# Editing a nanobody against a DUF4166 domain-containing protein

Target, a DUF4166 domain-containing protein from Gammaproteobacteria: MSMEQRKAVIEKALGDKWNKLDSIIKLHYGLKPGRDAQLHLRGTMNEVYHSRIGKLFLIPGRIFGALVPYKGMAIPTEVRNWTSRGNKQAMYWHRRLFFPGKDPVIFRSKMECVGKNEIFEYVNYGMGIRLQTHAQNNALHFRSLGYVWKVGPFTLRIPNWAILGDAEIIEKAVSDRELFVDFNMVHPLFGKTFSYSGKFVIGKVIENERAKV

Starting nanobody, numbered sequentially along its chain: EVQLLESGGGLVQPGGSLRLSCAASGRTDDIAYMGWFRQAPGKGREFVATIFVVDDTTYYGDSVKGRFTISRDNSKNTAYLQMNSLRAEDTAVYYCAAELRNYDDKNPFKDDYYWGQGTQVTVSS

Here is the predicted structure of the unmutated complex.
Amino acid sequence: MSMEQRKAVIEKALGDKWNKLDSIIKLHYGLKPGRDAQLHLRGTMNEVYHSRIGKLFLIPGRIFGALVPYKGMAIPTEVRNWTSRGNKQAMYWHRRLFFPGKDPVIFRSKMECVGKNEIFEYVNYGMGIRLQTHAQNNALHFRSLGYVWKVGPFTLRIPNWAILGDAEIIEKAVSDRELFVDFNMVHPLFGKTFSYSGKFVIGKVIENERAKV
Amino acid sequence: EVQLLESGGGLVQPGGSLRLSCAASGRTDDIAYMGWFRQAPGKGREFVATIFVVDDTTYYGDSVKGRFTISRDNSKNTAYLQMNSLRAEDTAVYYCAAELRNYDDKNPFKDDYYWGQGTQVTVSS
Repeated sequence: MSMEQRKAVIEKALGDKWNKLDSIIKLHYGLKPGRDAQLHLRGTMNEVYHSRIGKLFLIPGRIFGALVPYKGMAIPTEVRNWTSRGNKQAMYWHRRLFFPGKDPVIFRSKMECVGKNEIFEYVNYGMGIRLQTHAQNNALHFRSLGYVWKVGPFTLRIPNWAILGDAEIIEKAVSDRELFVDFNMVHPLFGKTFSYSGKFVIGKVIENERAKV
Repeated sequence: EVQLLESGGGLVQPGGSLRLSCAASGRTDDIAYMGWFRQAPGKGREFVATIFVVDDTTYYGDSVKGRFTISRDNSKNTAYLQMNSLRAEDTAVYYCAAELRNYDDKNPFKDDYYWGQGTQVTVSS
């Protein structure tokens, strides 16, 4: 059993550069696949934005843009990350957004390391995004490499320019307990199509040890 | 498959207090979150508070922070909302909500979210 099998998803992707991240970011992304563990964050999406052109591209969108179908400011948000004994490769995401006048909007995704500096995050219906990841200025960065849609035996590869453009995500420390997330999508032809930002307070990792199987 | 029953609503004067209860039945061992939302006449539903069942971590909407407290009794599968320093703008139907934790590796995207019928809270002289 190799040491890579006991590393967090982002830790596997970054290798030694993992140690350059601020400690709170390592706490957020530090859940180890193959164990029953979870972590809860809560905060506010300070701004959720999409352009009129971006709205048109969200029609097939259960990826980043369609995951936030409304726009607004100061949106209360909860995030749960978890891992399971049943999956030694992935960390799961569960996001709950409380838009005024709406029922909670819930997004679920799965994040896996698929290579050096590369992760795959996919959602329901076989859709996902390939992300390049790196550490810079003690912050965690992601950049989209393209989209994938698996439909039965077929795999469709969709370049960034055919949808909302290039996605860039930055997560950085604000304090010992607070994270800031900044997400932008910029189309080479149409400019910014989608963005959001927010601050989150991080909780404690909760691990459930079970009797040996 | 989870049923939620709210109680404790009523008429109260400004500055008063009420305690709402939400009793859960059915698949209660699978509940991950319990929470409260409210809907005033002519308005949309507003987030009030949530509690994460695993560690009892709480989160509040800005309009109620410092005045309302959510808590839980695991032995009774019941969440509570203690409402203090009530104001006229707190008048609403209060709904209990629960979300199940059934996130295994076979069905990680299953959506199990449940609402109660609501209880009226009226803050008036």

All structures and binding outcomes here are computed predictions, untested by experiment.

## Design 1: T58I/D111L

T58I/D111L was predicted to be strongly deleterious relative to the starting nanobody, the first baseline. Binder Thr58 in CDR2 had only grazed target Arg42, while Asp111 in CDR3 had formed a salt bridge with target Arg108. The edited nanobody could not be placed reliably. Leucine cannot pair with a charge, which suggests a cause, although neither edit was tested alone.

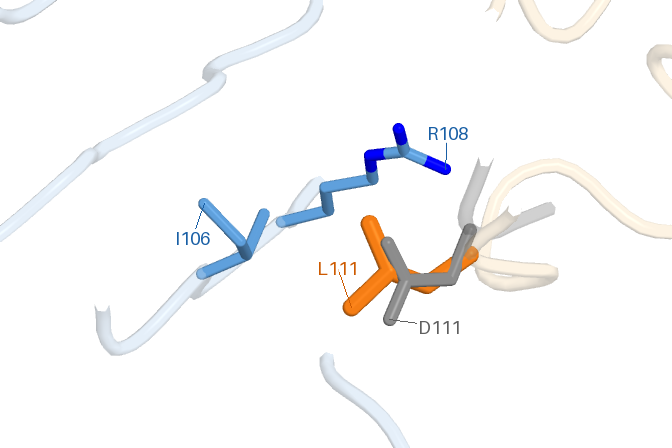
D111L near target Ile106 and Arg108, with the old side chain gray, the new one orange and target residues blue. The close-ups each come from a single predicted structure, whose polar contacts are dashed; a bond that most other predictions lack is treated as absent in the text.

## Design 2: V54I/F109V/K110A

By the model, V54I/F109V/K110A was less likely to bind. In CDR2, Ile54 kept valine's contact with target Ile206. In CDR3, Phe109 had rested against target Arg108, Ser109, Val123 and Asn124, and binder Lys110 had made a backbone hydrogen bond to target Arg108. Neither replacement held a lasting contact, so the damage probably arose in CDR3.

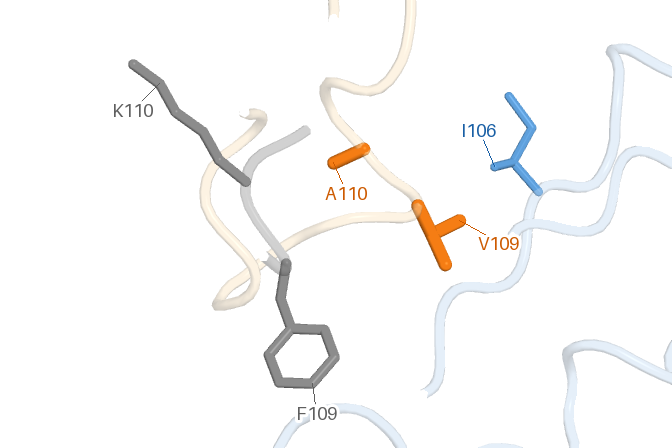
F109V and K110A near target Ile106, with the old binder laid onto the new pose.

## Design 3: Y103D

Y103D was predicted to be beneficial and became the baseline. Binder Tyr103 in CDR3 had leaned on target Trp82. Aspartate kept that contact and added a salt bridge to target Arg80, the likely source of the gain. Binder Arg101 also settled against Arg80, where the new acid may have eased their repulsion. Elsewhere, binder Thr50 switched its hydrogen bond from target Glu78 to Arg96.

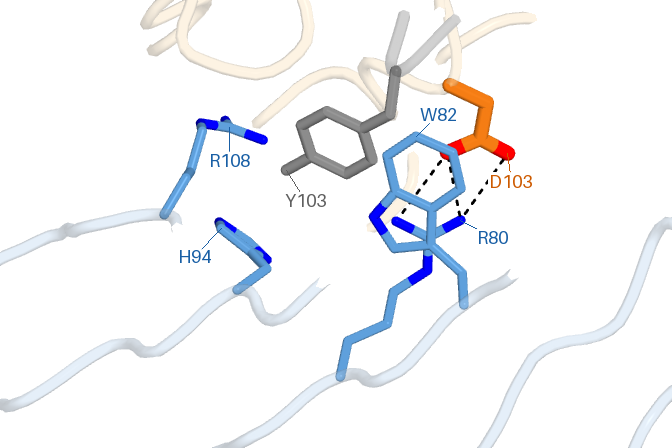
Y103D among target Arg80, Trp82, His94 and Arg108.

## Design 4: F52L/K110E

F52L/K110E left the nanobody far less likely to bind, by the model. Binder Phe52 in CDR2 had lain against target His40 and Arg80, and no convincing complex emerged after the edits. Leucine lacks a flat ring to offer these side chains. Binder Lys110 had bonded through its backbone, so any harm from reversing its charge may have been indirect.

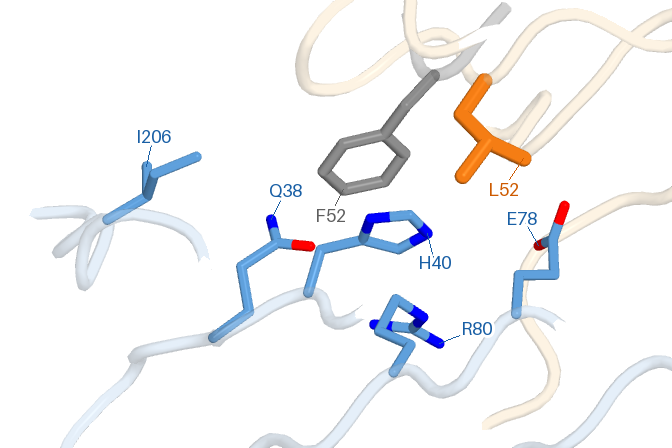
F52L with target Gln38, His40, Glu78, Arg80 and Ile206.

## Design 5: T50S/Y59R/K110H

The prediction for T50S/Y59R/K110H was severely damaging, with no dependable binding pose. In CDR2, Thr50 had touched target Glu78 and bonded to Arg96. Binder Tyr59 had covered target Arg42, Gly43, Pro76 and Glu78, hydrogen bonding to Thr44 and the Gly43 backbone. An arginine there could have been repelled by Arg42, but its effect could not be separated from the other edits.

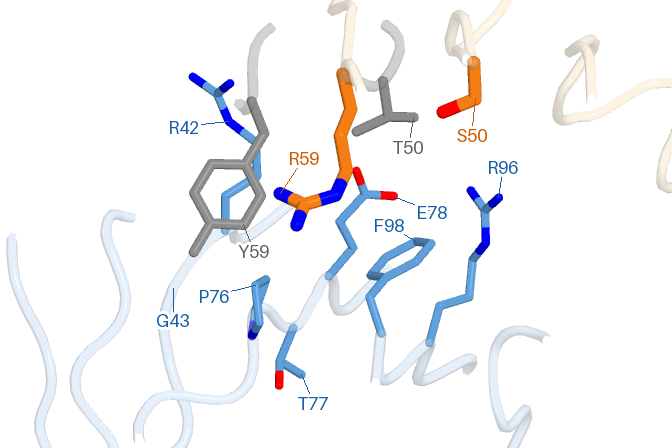
Y59R and T50S near target Arg42, Gly43, Pro76, Glu78 and Arg96.

## Design 6: Y33V/D104L

Y33V/D104L was also predicted to be highly deleterious, and its placement was uncertain. Binder Tyr33 in CDR1 had hydrogen bonded to target His40 and nestled among His40, Glu78, His94 and Arg96, whereas Asp104 in CDR3 had merely brushed target Trp82. Valine has neither tyrosine's reach nor its hydroxyl, making Y33V the likelier cause.

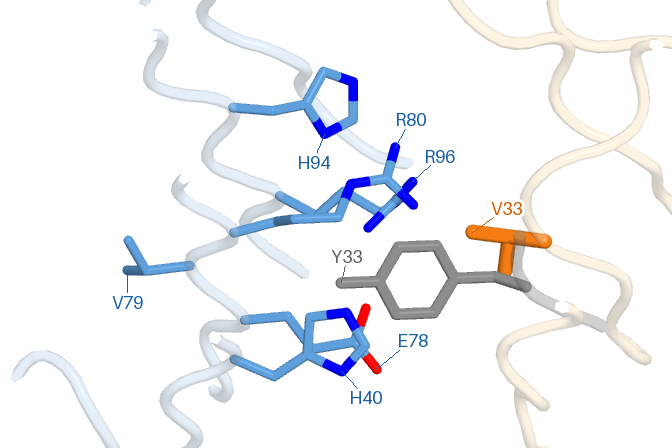
Y33V facing target His40, Glu78, His94 and Arg96.

## Design 7: Y59S

On its own, Y59S was predicted to be very damaging. Serine hydrogen bonded to target Glu78 but gave up the tyrosine's contacts with target Arg42, Gly43, Thr44 and Pro76. Binder Tyr33 and Thr50 also lost their packing against Glu78. A hydroxyl alone was apparently insufficient without a ring to fill the space and carry it toward the target strand.

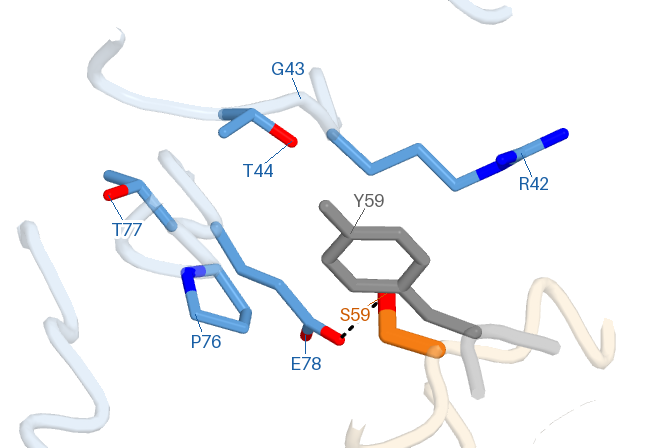
Y59S beside target Arg42, Gly43, Thr44, Pro76 and Glu78.

## Design 8: A32E/F52Y/P108F

A32E/F52Y/P108F was predicted to be advantageous, and all three edits entered the baseline. In CDR1, Glu32 formed a salt bridge with target Arg80, where alanine had made no stable contact. Binder Tyr52 stayed against target His40 and added a hydrogen bond to Gln38.

In CDR3, Pro108 had touched only target Tyr92. Phenylalanine spread across target Trp82, Tyr92, Arg108 and Ser109 and made a backbone hydrogen bond to Arg108. Binder Asp105 traded its contacts with target Ser84 and Gly86 for a salt bridge with target Lys110. Each edit suited its surroundings, so none could take sole credit.

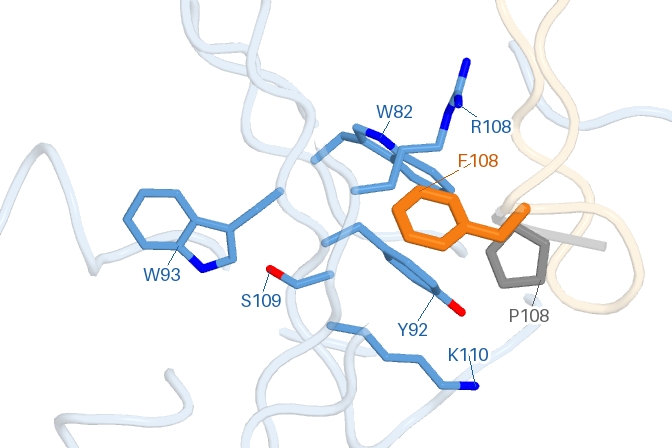
P108F among target Trp82, Tyr92, Arg108, Ser109 and Lys110.

## Design 9: F109L

F109L was predicted to be neutral, and the baseline kept its phenylalanine. Leucine retained the contacts with target Arg108 and Asn124 but lost Val123, and binder Asp105 lost its salt bridge. This site seemed to need hydrophobic bulk more than an aromatic ring, consistent with the shorter valine having lost contact earlier.

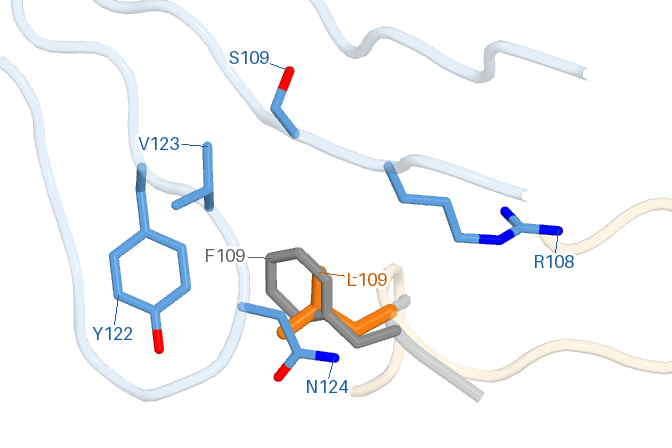
F109L next to target Arg108, Val123 and Asn124.

## Design 10: Y33W

With Y33W, the nanobody was much less likely to bind, by the model. Tryptophan still touched target Arg96 but lost His40 and Glu78, including the hydrogen bond to His40. Binder Phe47, Tyr52 and Tyr59 lost contacts too. The larger ring probably fitted this polar site poorly and displaced its neighbours.

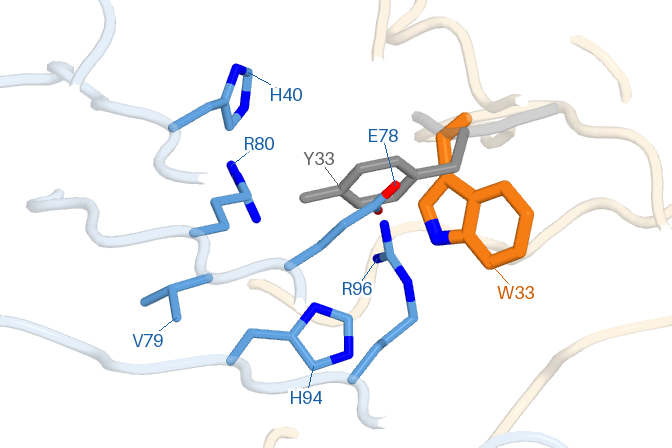
Y33W with target His40, Glu78, His94 and Arg96.

## Design 11: D103W

D103W was predicted to be strongly deleterious. Tryptophan gave up aspartate's contacts with target Arg80 and Trp82, lying instead against target Asp36, Ala37, Gln38 and Asn208, with a backbone bond to Ser84. The whole nanobody shifted, and binder Tyr33 and Phe37 lost contacts. The new packing apparently could not make up for the lost salt bridge and disturbed fit.

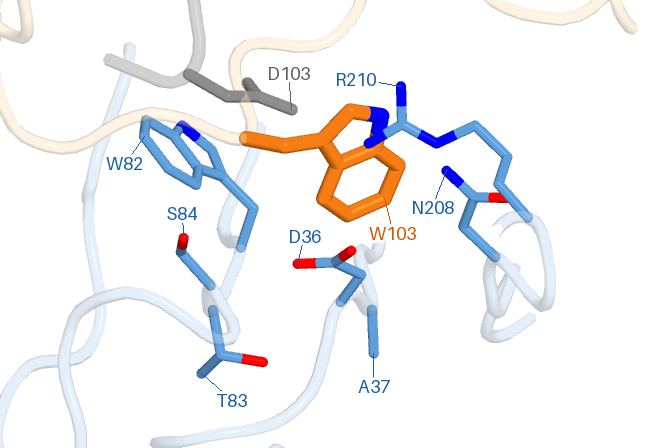
D103W near target Asp36, Ala37, Trp82, Ser84 and Asn208.

## Design 12: V54P/D55S

The model rated V54P/D55S more likely to bind, and this CDR2 pair joined the baseline. Pro54 kept valine's contact with target Gln38 but lost Ile206, which Ser55 touched more lightly than aspartate had. Binder Tyr33 also lost its hydrogen bond to target His40. These contacts did not explain the gain, though proline may have stiffened the loop in a useful shape.

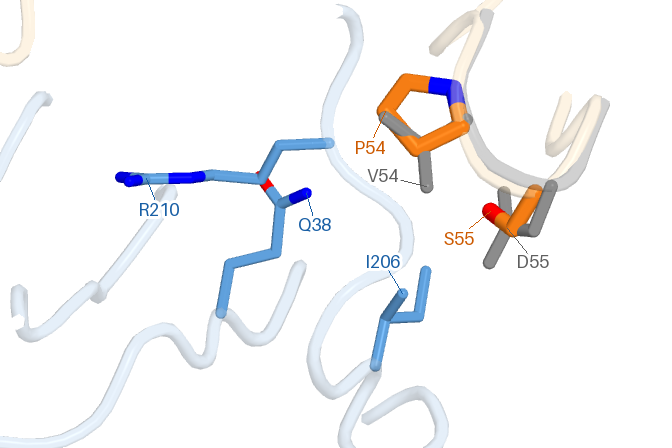
V54P and D55S near target Gln38, Ile206 and Arg210.

## Design 13: Y59K

Y59K was predicted to be severely damaging and yielded no reliable pose. Lysine is long, but it lacks the flat ring that had covered target Gly43 and Pro76, and it would bring a positive charge near target Arg42. Together with the serine result, this suggested that the site needed tyrosine's shape.

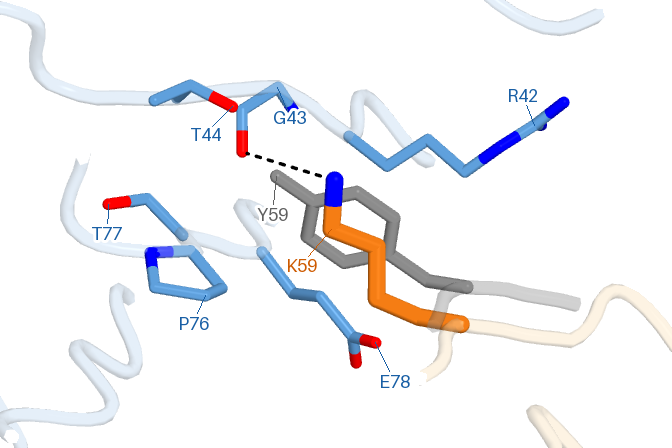
Y59K by target Arg42, Gly43, Thr44, Pro76 and Glu78.

## Design 14: P54I/Y113D

For P54I/Y113D, the predicted effect was highly deleterious, and the model could not settle on a complex. Binder Pro54 had touched target Gln38, while Tyr113 in CDR3 had hydrogen bonded to target Arg96 and rested on Pro104. Isoleucine at 54 had been compatible with docking in design 2, which pointed tentatively to the loss of Tyr113.

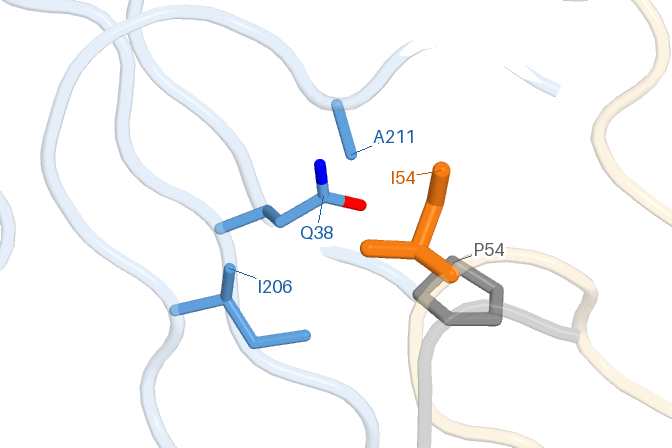
P54I near target Gln38, Ile206 and Ala211.

## Design 15: D103N

D103N was predicted to be tolerated, with no clear gain, so aspartate stayed in the baseline. Asparagine preserved the contact with target Trp82 and replaced the salt bridge to Arg80 with a hydrogen bond. A compact polar partner for Arg80 therefore seemed sufficient, at least with binder Glu32 present.

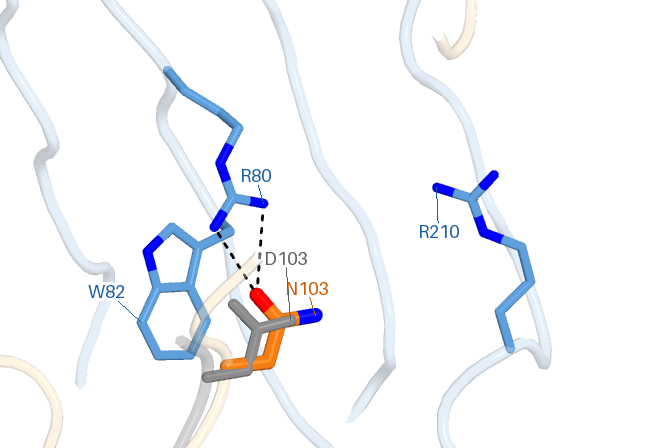
D103N with target Arg80, Trp82 and Arg210.

## Design 16: Y59F/E99Y/F109A

Y59F/E99Y/F109A was far less likely to bind, by the model. Binder Glu99 in CDR3 had formed salt bridges with target Arg96 and Arg108 and a hydrogen bond with His94. The edits removed that charge, the hydroxyl at 59 and the bulk at 109. The nanobody adopted a different pose, with Phe59 at target Ala74, Tyr99 at Glu47, Gly72 and Met73, and Ala109 at Arg52. Any of the losses could have contributed.

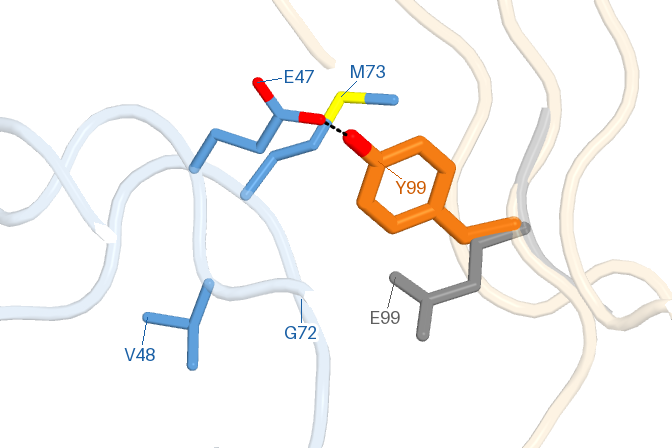
E99Y near target Glu47, Val48, Gly72 and Met73, with the old binder laid onto the new pose.

## Design 17: D112W

D112W was predicted to be very damaging. Neither residue at this CDR3 position held a contact with the target, so direct interactions offered no explanation. Binder Thr50, Thr57 and Tyr59 nevertheless lost contacts with target Glu78, Arg42 and Gly43, respectively. The bulky ring may have reshaped CDR3 and altered how the nanobody sat.

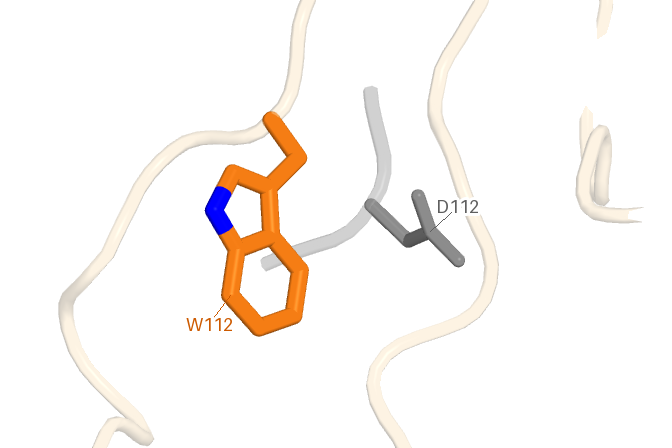
D112W, with no target residue close enough to be drawn.

## Design 18: T50F/T58E/D111Y

T50F/T58E/D111Y was predicted to be strongly deleterious. Binder Phe50 touched target Phe98 but gave up threonine's hydrogen bond to Glu78, and Glu58 lost the backbone bond to target Arg42. Binder Tyr111 lay against target Ile106 and Arg108 without aspartate's salt bridge. Binder Tyr33, Phe47 and Tyr59 also lost contacts. Taken together, the added bulk seemed a poor exchange for specific polar bonds.

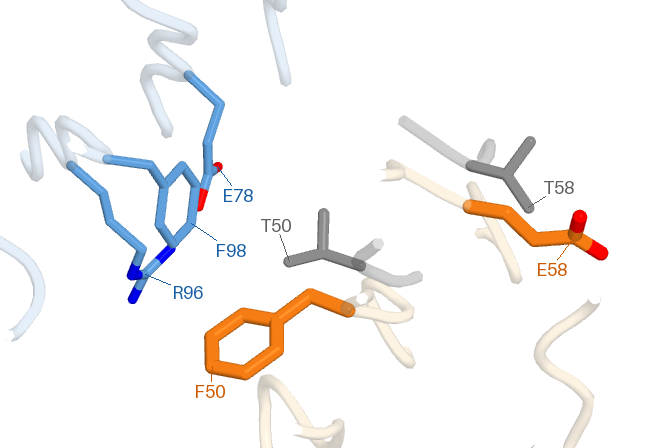
T50F and T58E with target Glu78, Arg96 and Phe98.

## The final design

The best was design 12, carrying A32E/F52Y/V54P/D55S/Y103D/P108F. By the model, it was far more likely to bind than the starting nanobody, and its interface was predicted with confidence.

Final sequence: EVQLLESGGGLVQPGGSLRLSCAASGRTDDIEYMGWFRQAPGKGREFVATIYVPSDTTYYGDSVKGRFTISRDNSKNTAYLQMNSLRAEDTAVYYCAAELRNDDDKNFFKDDYYWGQGTQVTVSS

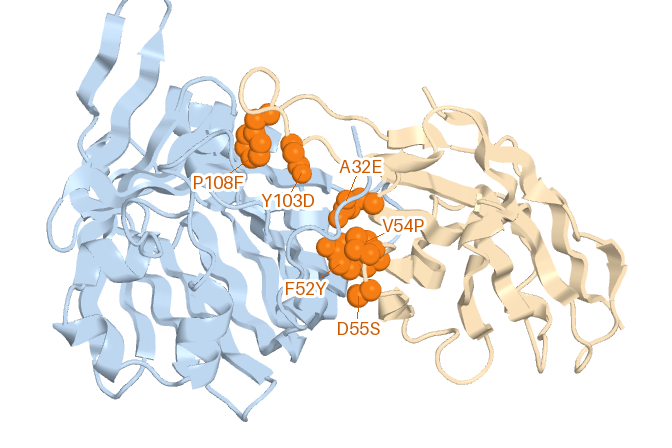
The whole final complex, with the target pale blue, the binder pale orange and side chains that differ from the start as orange spheres.

## What this target wants from a binder

The predictions favored acidic or small polar groups opposite the target's arginines. Binder Glu32 and Asp103 paired with target Arg80, with asparagine tolerated at 103. Binder Glu99 engaged target Arg96 and Arg108, and Asp111 also paired with Arg108, although these last two acids were only replaced alongside other edits.

The strongest case for a particular side chain was for tyrosine at binder positions 33, facing target His40, Glu78 and Arg96, and 59, covering target Arg42, Gly43 and Pro76. The favored design also had Tyr52 by target Gln38, Pro54 and Ser55 in CDR2, and Phe108 against target Trp82 and Tyr92. Position 109 accepted phenylalanine or leucine. Binder Phe37, Phe47, Tyr113 and Trp115 covered the hydrophobic patch formed by target Pro76, Phe98 and Pro104.

The predictions argued against serine or lysine at binder position 59 and against tryptophan at 33, 103 or 112, the last despite its lack of target contact. Less certainly, they disfavored shrinking 109 to valine or alanine and trading the polar bonds at 50, 99 and 111 for bulk.